Nanobody mutations against the Spo0A C-terminal domain-containing protein

Target, a sporulation initiation factor Spo0A C-terminal domain-containing protein from Bacillota: MTELEQDTLSSRLLALGVKPHLKGHAYFLAGEQMLSGSGKMPSVHELAERCGTSDGHMEAALAMCVEVAKLRTGRNFRNAEELLRAAMS

Starting nanobody (VHH): QVQLVESGGGLVQAGGSLRLSCAASGRTFSIDFIGWFRQAQGKEREFVATIFWRSGGAYYTNSVKGRFTISRDDATNTVYLQMNSLKPEDTAIYYCAAGAADVYGSSGDPEDYLYWGQGTQVTVSS

In silico complex, binder last:
């Protein structure tokens, strides 16, 4: 992943309301890196292993980001994958 | 200020069910999510489930998925945790907690919750 791609994703996450204080902000960046490297969206378990946390903590951190993004934008993101793909586009 | 009152704990045999209630009162408009945590003897308090007030979005730790259901009743400002297929490892004090998304980094950590109930004991015997 290039430095420019990470800057763009971080800025787009912020625009969606996913601010840096949310633990999921960094987790989405890690998720994009894994997607770029493998070509496949990582599972919550794979992401949790990569980030050194539990599946439950990962689920909760991602859920917070989805809910904040729904609130800020009025858009209906069904899950973290939809939010990540929106931030990447 | 928000007050949270849990009820519904007790002793139940493995395979049984319990329904926990968390009644919220006070300035409830300031909360965005209500969650359940549990603490077994000698262990850290762990995340069980969270529901986001406006969307109704519900989220669970893996060990309870398919067995526990969190829900809300807006008319009574009450959150429920329906616990089915209970196992001895579900034995713990269950805490209800409430938080807000604008300050806190996650809904899965106890430090991200501003208001807490006193806890209700759930004991699952084999």
């Amino acid at each position: 992943m290039t430095e420019l791609e990470q800057d763009t994703l971080s800025s787009r996450l912020l625009a969606l309301g996913v601010k840096p204080h949310l633990k999921g902000h960094a987790y989405f960046l890690a998720g994009e890196q894994m997607l770029s490297g493998s070509g496949k969206m990582p599972s919550v378990h794979e992401l949790a292993e990569r980030c050194g946390t539990s599946d439950g903590h990962m689920e909760a951190a991602l859920a917070m980001c989805v809910e904040v993004a729904k609130l800020r934008t009025g858009r209906n993101f069904r899950n973290a994958e939809e939010l990540l793909r929106a931030a990447m586009s | 200020q928000v007050q949270l009152v849990e009820s519904g704990g007790g002793l139940v045999q493995a395979g049984g069910s319990l329904r926990l209630s968390c009644a919220a009162s006070g300035r409830t408009f300031s909360i965005d999510f209500i969650g359940w945590f549990r603490q077994a003897q000698g262990k850290e308090r762990e995340f069980v489930a969270t529901i986001f007030w406006r969307s109704g979005g519900a989220y669970y730790t893996n060990s309870v998925k398919g067995r526990f259901t969190i829900s809300r009743d807006d008319a009574t400002n009450t959150v429920y945790l329906q616990m089915n297929s209970l196992k001895p490892e579900d034995t713990a004090i269950y805490y209800c907690a409430a938080g807000a998304a604008d300050v806190y980094g996650s809904s899965g950590d106890p430090e991200d919750y501003l208001y807490w109930g006193q806890g209700t004991q759930v004991t699952v015997s084999s």

The site is a mostly helical face of the target, from H57 to L71, together with the loop at H21, L22 and K23. In the starting design, the binder's CDR1 and CDR2 lie against target A63, M64, E67 and L71, while CDR3 reaches K23 and A60. Binder framework residues N62 and K65 meet target D55 and E59. Numbering is sequential along each chain and follows no antibody scheme.

All structures and binding effects here are computed predictions, and none comes from a laboratory test. Each mutant is made from the working design, the best so far, and a mutation is carried forward only if it improves on that design.

Mutant 1. D109->E lengthens a CDR3 side chain that forms a salt bridge with target K23. Binding is expected to increase greatly, and this becomes the working design. E109 keeps the salt bridge and also rests against target H57, hydrogen bonding to it. Binder S106 gains a hydrogen bond to the backbone of target A61, while binder S107 loses its bond to target A60. The extra methylene probably lets one acidic side chain reach both K23 and H57.

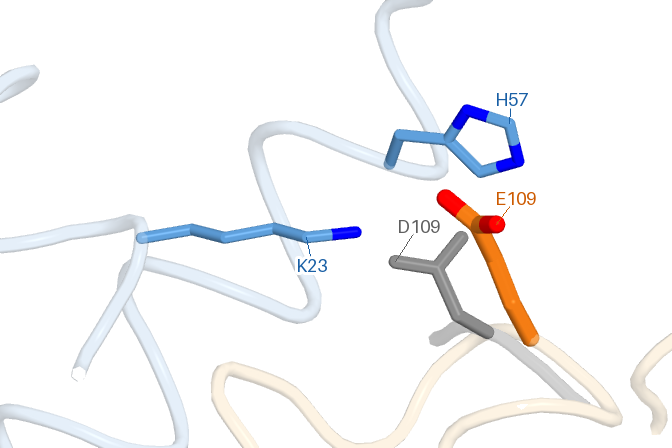
D109->E with target K23 and H57, showing the old side chain in gray, the new one in orange and target residues in blue. Throughout, dashed lines are the polar contacts of just the one model drawn; the description keeps to bonds found in a majority of the models.

Mutant 2. V103->G removes a CDR3 side chain that only grazes target H21. Following this mutation, predicted binding is sharply reduced. No reliable bound arrangement emerges. So light a contact does not explain the loss, but glycine may make the loop too flexible.

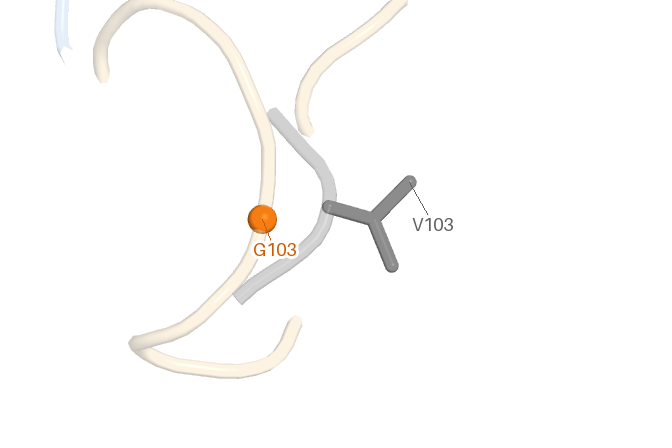
V103->G, with no target residue near enough to be drawn.

Mutant 3. G105->Y puts an aromatic ring where the CDR3 backbone hydrogen bonds to the backbone of target K23. The mutant seems, in the model, to bind far less strongly than the working design. Its position on the target is uncertain. Backbone pairing requires a close approach, which may leave no room for a ring.

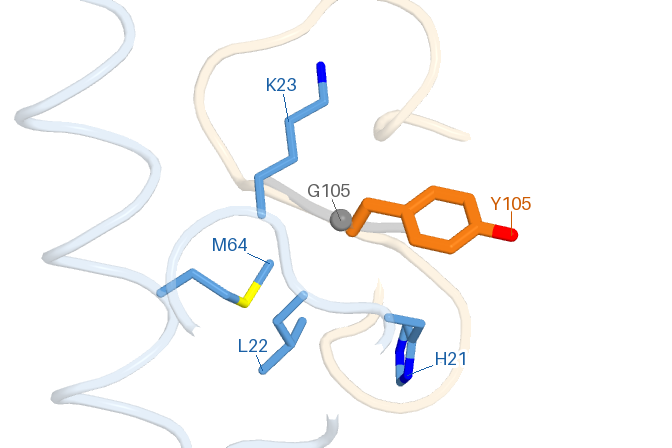
G105->Y with target H21, L22, K23 and M64.

Mutant 4. S106->A removes the hydroxyl from a CDR3 residue that sits against target A61 and hydrogen bonds to its backbone. The predicted outcome is a large loss of affinity. The complex cannot be modelled with confidence. Alanine is close to serine in size, so the missing hydroxyl is the likely cause.

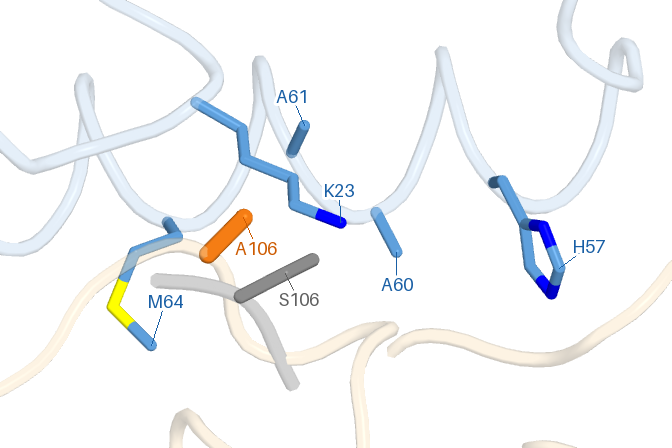
S106->A with target K23, H57, A60, A61 and M64.

Mutant 5. S55->H replaces a small CDR2 residue that hydrogen bonds to target E67. Binding is expected to fall far below that of the working design. No dependable binding geometry is found. Histidine can also donate a hydrogen bond, but its ring may be too large to fit where the hydroxyl does.

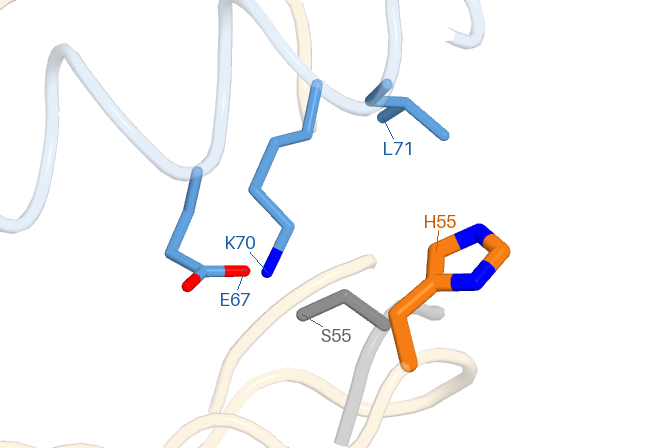
S55->H with target E67, K70 and L71.

Mutant 6. G105->I introduces a branched hydrophobic side chain at the CDR3 backbone link to target K23. With this mutation, modelled binding is greatly weakened. The binder has no well-defined placement. Isoleucine is bulky next to the main chain and restricts its angles, and either property could upset the pairing.

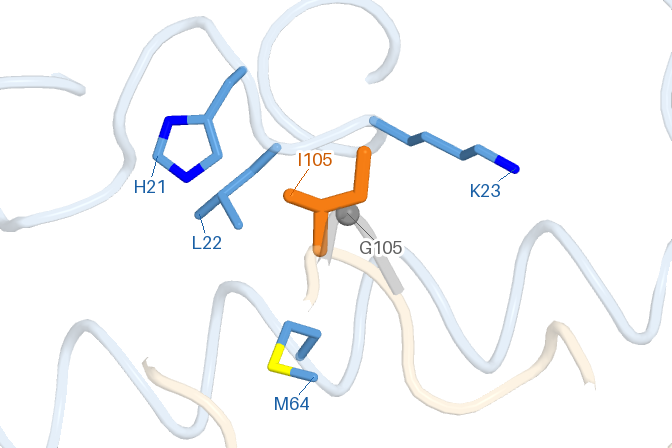
G105->I with target H21, L22, K23 and M64.

Mutant 7. G57->E adds an acidic side chain at a CDR2 position that just brushes target E67. The prediction suggests much weaker binding than for the working design. It gives no trustworthy complex to inspect. Repulsion from E67 is plausible, as is the loss of a turn that needs glycine.

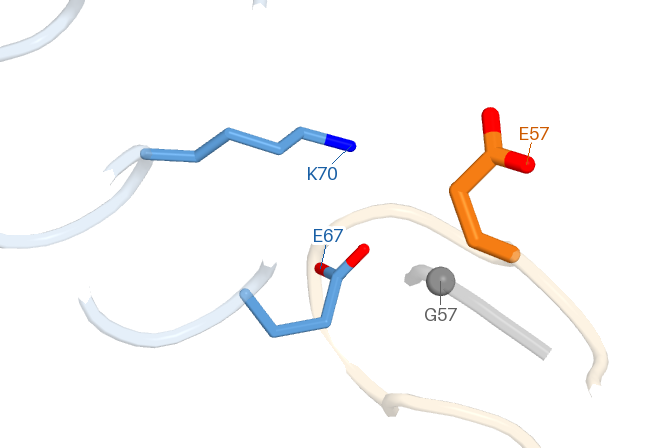
G57->E with target E67 and K70.

Mutant 8. R54->F exchanges a CDR2 arginine lying against target L71 for an aromatic residue. A large loss of affinity is predicted. F54 makes only glancing contact with L71. Although phenylalanine is a natural partner for leucine, the rigid ring may be unable to follow the path of arginine's flexible chain. Losing a positive charge near target E67 could also matter.

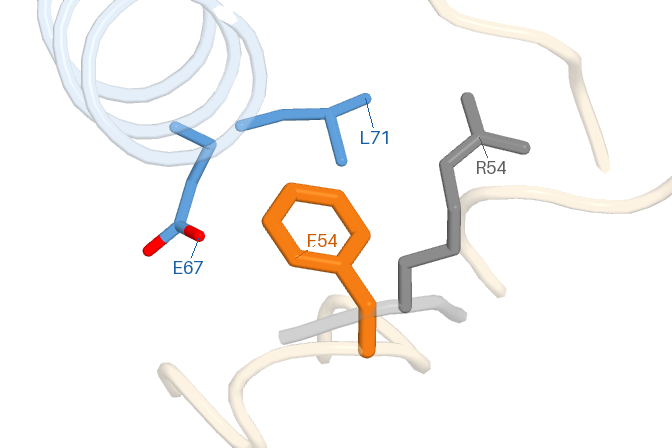
R54->F with target E67 and L71.

Mutant 9. Y59->S shortens a CDR2 residue that covers target A63 and E67 and hydrogen bonds to E67. Binding is expected to decrease relative to the working design. S59 scarcely reaches A63, and binder A101 loses its contact with target M64. Serine retains a hydroxyl, but apparently lacks the ring needed to cover the helix and carry that group to E67.

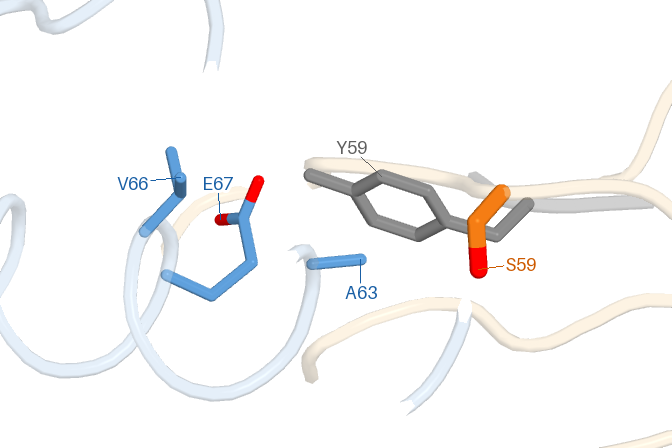
Y59->S with target A63, V66 and E67.

Mutant 10. Y104->L alters a CDR3 residue in light contact with target H21, L22 and M64. After the mutation, predicted binding is reduced. L104 still skims H21 and L22, and binder E109 moves against target K23. However, binder A101 loses its backbone hydrogen bond to H21 and its contact with M64, and binder S106 loses its bond to target A61. The tyrosine probably helps hold its neighbours in position.

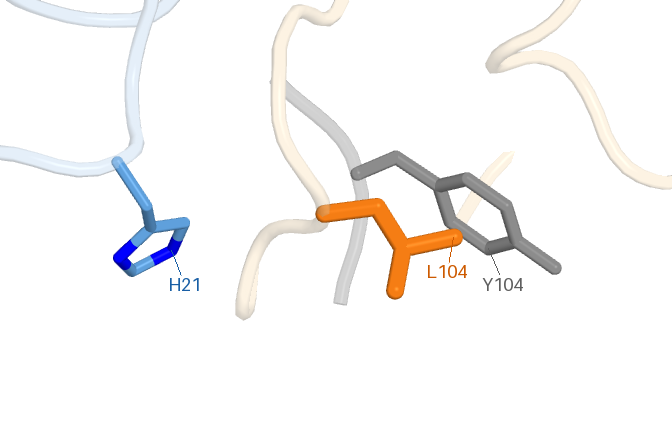
Y104->L with target H21.

Mutant 11. E111->W places a large aromatic residue at a CDR3 position with no consistent target contact. The mutant appears, by prediction, to bind much less strongly than the working design. W111 settles against target A60, but the binder shifts, and the hydrogen bonds from binder A101 and S106 to target H21 and A61 disappear. The new hydrophobic contact seems to come at the cost of the loop's existing fit.

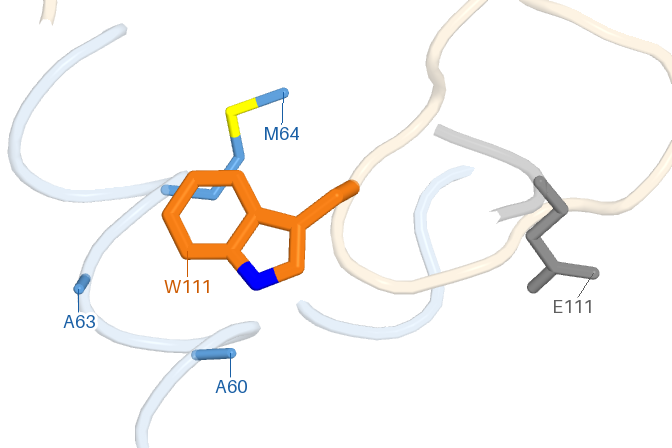
E111->W with target A60, A63 and M64, the old binder overlaid on the new pose.

Mutant 12. G105->N adds a modest polar side chain where CDR3 pairs with the backbone of target K23. The computed outcome is a steep drop in affinity. The docking is too uncertain to interpret. Asparagine tolerates many backbone angles that glycine favors, so this result hints that lack of space matters here.

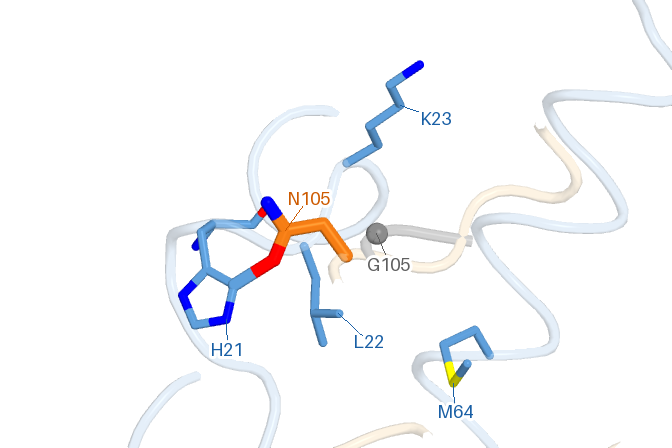
G105->N with target H21, L22, K23 and M64.

Mutant 13. E109->Y replaces the CDR3 glutamate that engages target K23 and H57. Binding is expected to decrease relative to the working design. Y109 lies against both residues and still hydrogen bonds to H57, but it cannot form the salt bridge. Aspartate has the charge without reaching H57, and tyrosine has the reach without the charge, so glutamate probably benefits from having both.

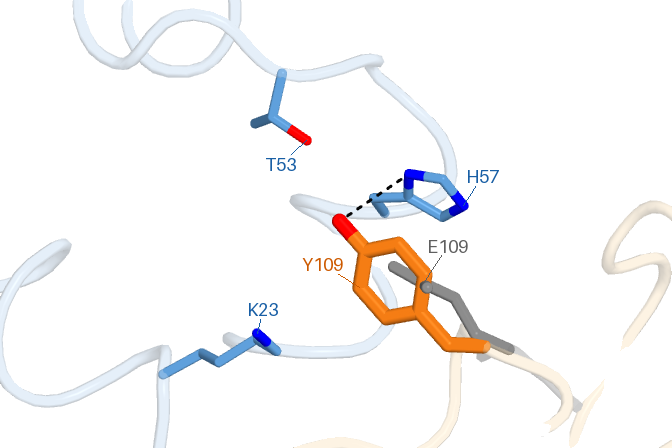
E109->Y with target K23, T53 and H57.

Mutant 14. F52->K puts a charged chain in place of a CDR2 ring resting on target M64 and E67. Following the mutation, modelled binding is severely reduced. No convincing bound structure results. Lysine might in principle pair with E67, but that seems a poor exchange for a flat, nonpolar surface against the methionine.

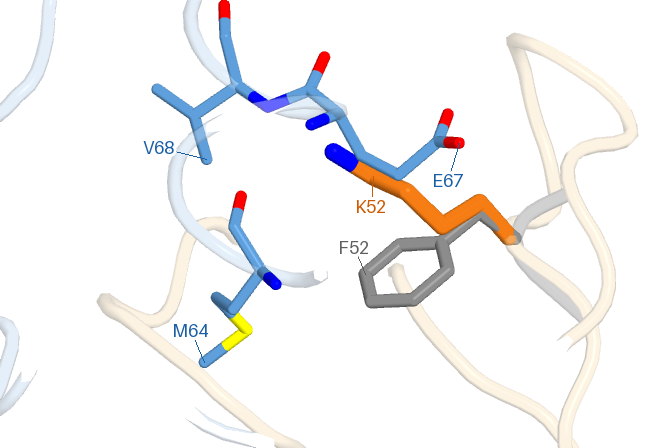
F52->K with target M64, E67 and V68, the mutant overlaid on the earlier design's pose.

Mutant 15. G105->L places leucine at the CDR3 backbone contact with target K23. The model suggests that it binds far less strongly than the working design. The binder's placement is unresolved. Leucine branches further from the backbone than isoleucine yet fares similarly, so the likely problem with tyrosine, isoleucine, asparagine and leucine alike is the space a side chain occupies.

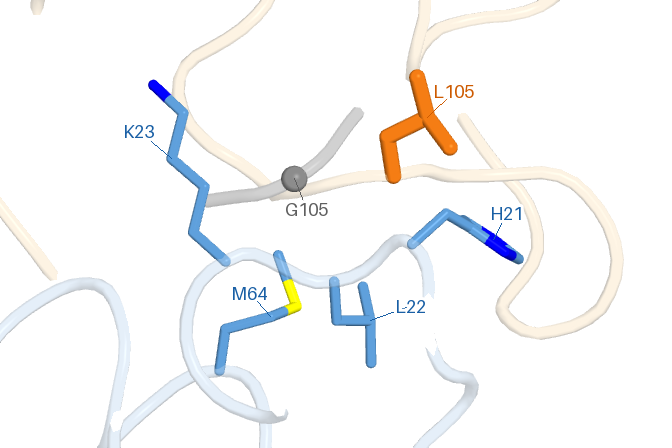
G105->L with target H21, L22, K23 and M64.

Mutant 16. D112->N neutralizes a CDR3 residue that has no persistent contact with the target. The predicted outcome is a major loss of affinity. No credible complex is obtained, and direct contacts offer no explanation. The charge may support the loop's shape or attract target K23 from a distance.

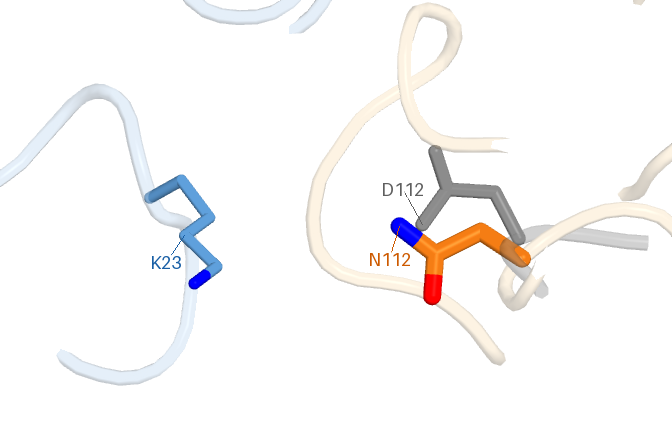
D112->N with target K23.

Mutant 17. Y59->W enlarges the CDR2 ring that lies over target A63 and E67 and hydrogen bonds to E67. Binding is expected to decrease sharply. W59 spreads across target A60, A63, M64 and E67 but lacks the hydrogen bond. Binder F52 gains contact with target L71, while it and binder A101 both lose M64, and binder S106 loses its bond to target A61. The larger ring probably displaces its neighbours, and like serine it misses tyrosine's bond to E67.

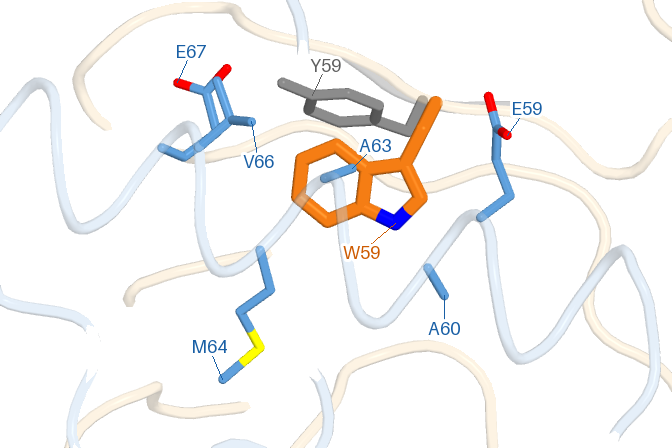
Y59->W with target E59, A60, A63, M64, V66 and E67.

Mutant 18. S55->T adds a methyl group to the CDR2 residue that hydrogen bonds to target E67. With this mutation, predicted binding is enhanced, and the mutant becomes the working design. T55 keeps the bond and now nestles against target K70 and L71, although binder A101 loses contact with target M64. Threonine probably adds nonpolar contact while preserving the hydroxyl, which the larger histidine does not offer.

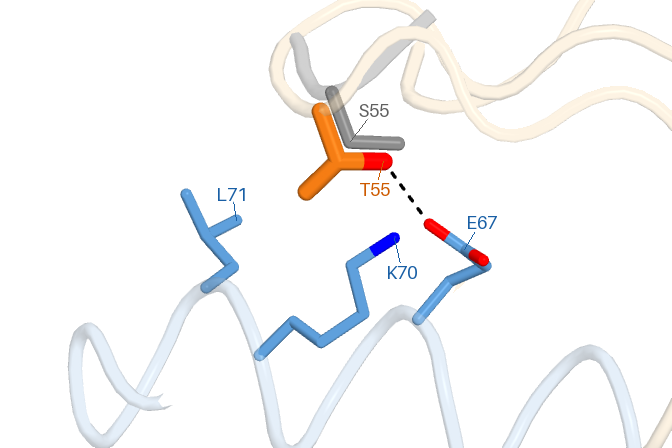
S55->T with target E67, K70 and L71.

Mutant 19. S106->D puts a carboxylate at the CDR3 position that touches target A61 and hydrogen bonds to its backbone. The prediction points to much weaker binding than for the working design. D106 keeps both interactions and adds contact with target K23. Binder A101 regains target M64, binder S107 bonds to the backbone of target A60, and binder E109 recovers a salt bridge to K23 that the working design lacks. These gains do not explain the result. Partly burying a charge may be costly, and together with the alanine result this suggests a preference for a small, neutral hydroxyl.

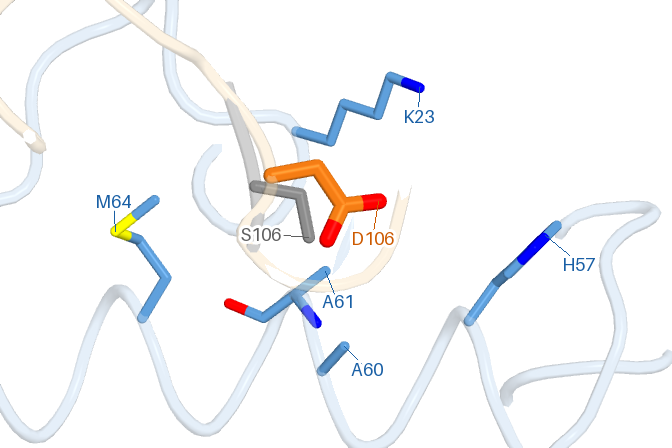
S106->D with target K23, H57, A60, A61 and M64.

The best design overall is mutant 18, carrying D109->E + S55->T. It is predicted to bind far better than the starting nanobody, and its interface is modelled with moderate confidence.

Final sequence: QVQLVESGGGLVQAGGSLRLSCAASGRTFSIDFIGWFRQAQGKEREFVATIFWRTGGAYYTNSVKGRFTISRDDATNTVYLQMNSLKPEDTAIYYCAAGAADVYGSSGEPEDYLYWGQGTQVTVSS

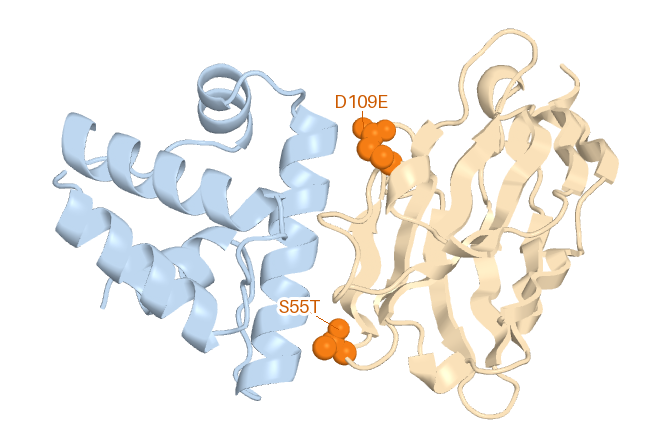
The whole final complex, with the target in pale blue, the binder in pale orange and the side chains that differ from the start as orange spheres.

On the target's helical face, the predictions favor nonpolar cover for A63, M64 and L71, and hydroxyl groups directed at E67. Binder F33 and F52 cover M64, though F33 is untested. Binder Y59 supplies both a ring and a hydroxyl, R54 lies along L71, and T55 bonds to E67 while touching K70 and L71.

At the other end of the site, the predictions favor a close fit by CDR3. Binder A101 uses its backbone to bond to target H21, position 105 needs glycine to pair with the backbone of target K23, and position 106 prefers serine against target A61. Position 109 does best with glutamate, which reaches target H57. Its salt bridge to K23 is absent from the final model and is the less certain interaction.

The predictions argue against side chains at binder positions 57 and 105, charge at 52 and 106, and large rings at 54, 55 and 111. They also favor keeping binder V103, Y104 and D112, which touch little but may shape CDR3. Extra contacts alone are a poor guide on this target, and both predicted gains come from adding a single carbon while keeping the side chain's functional group.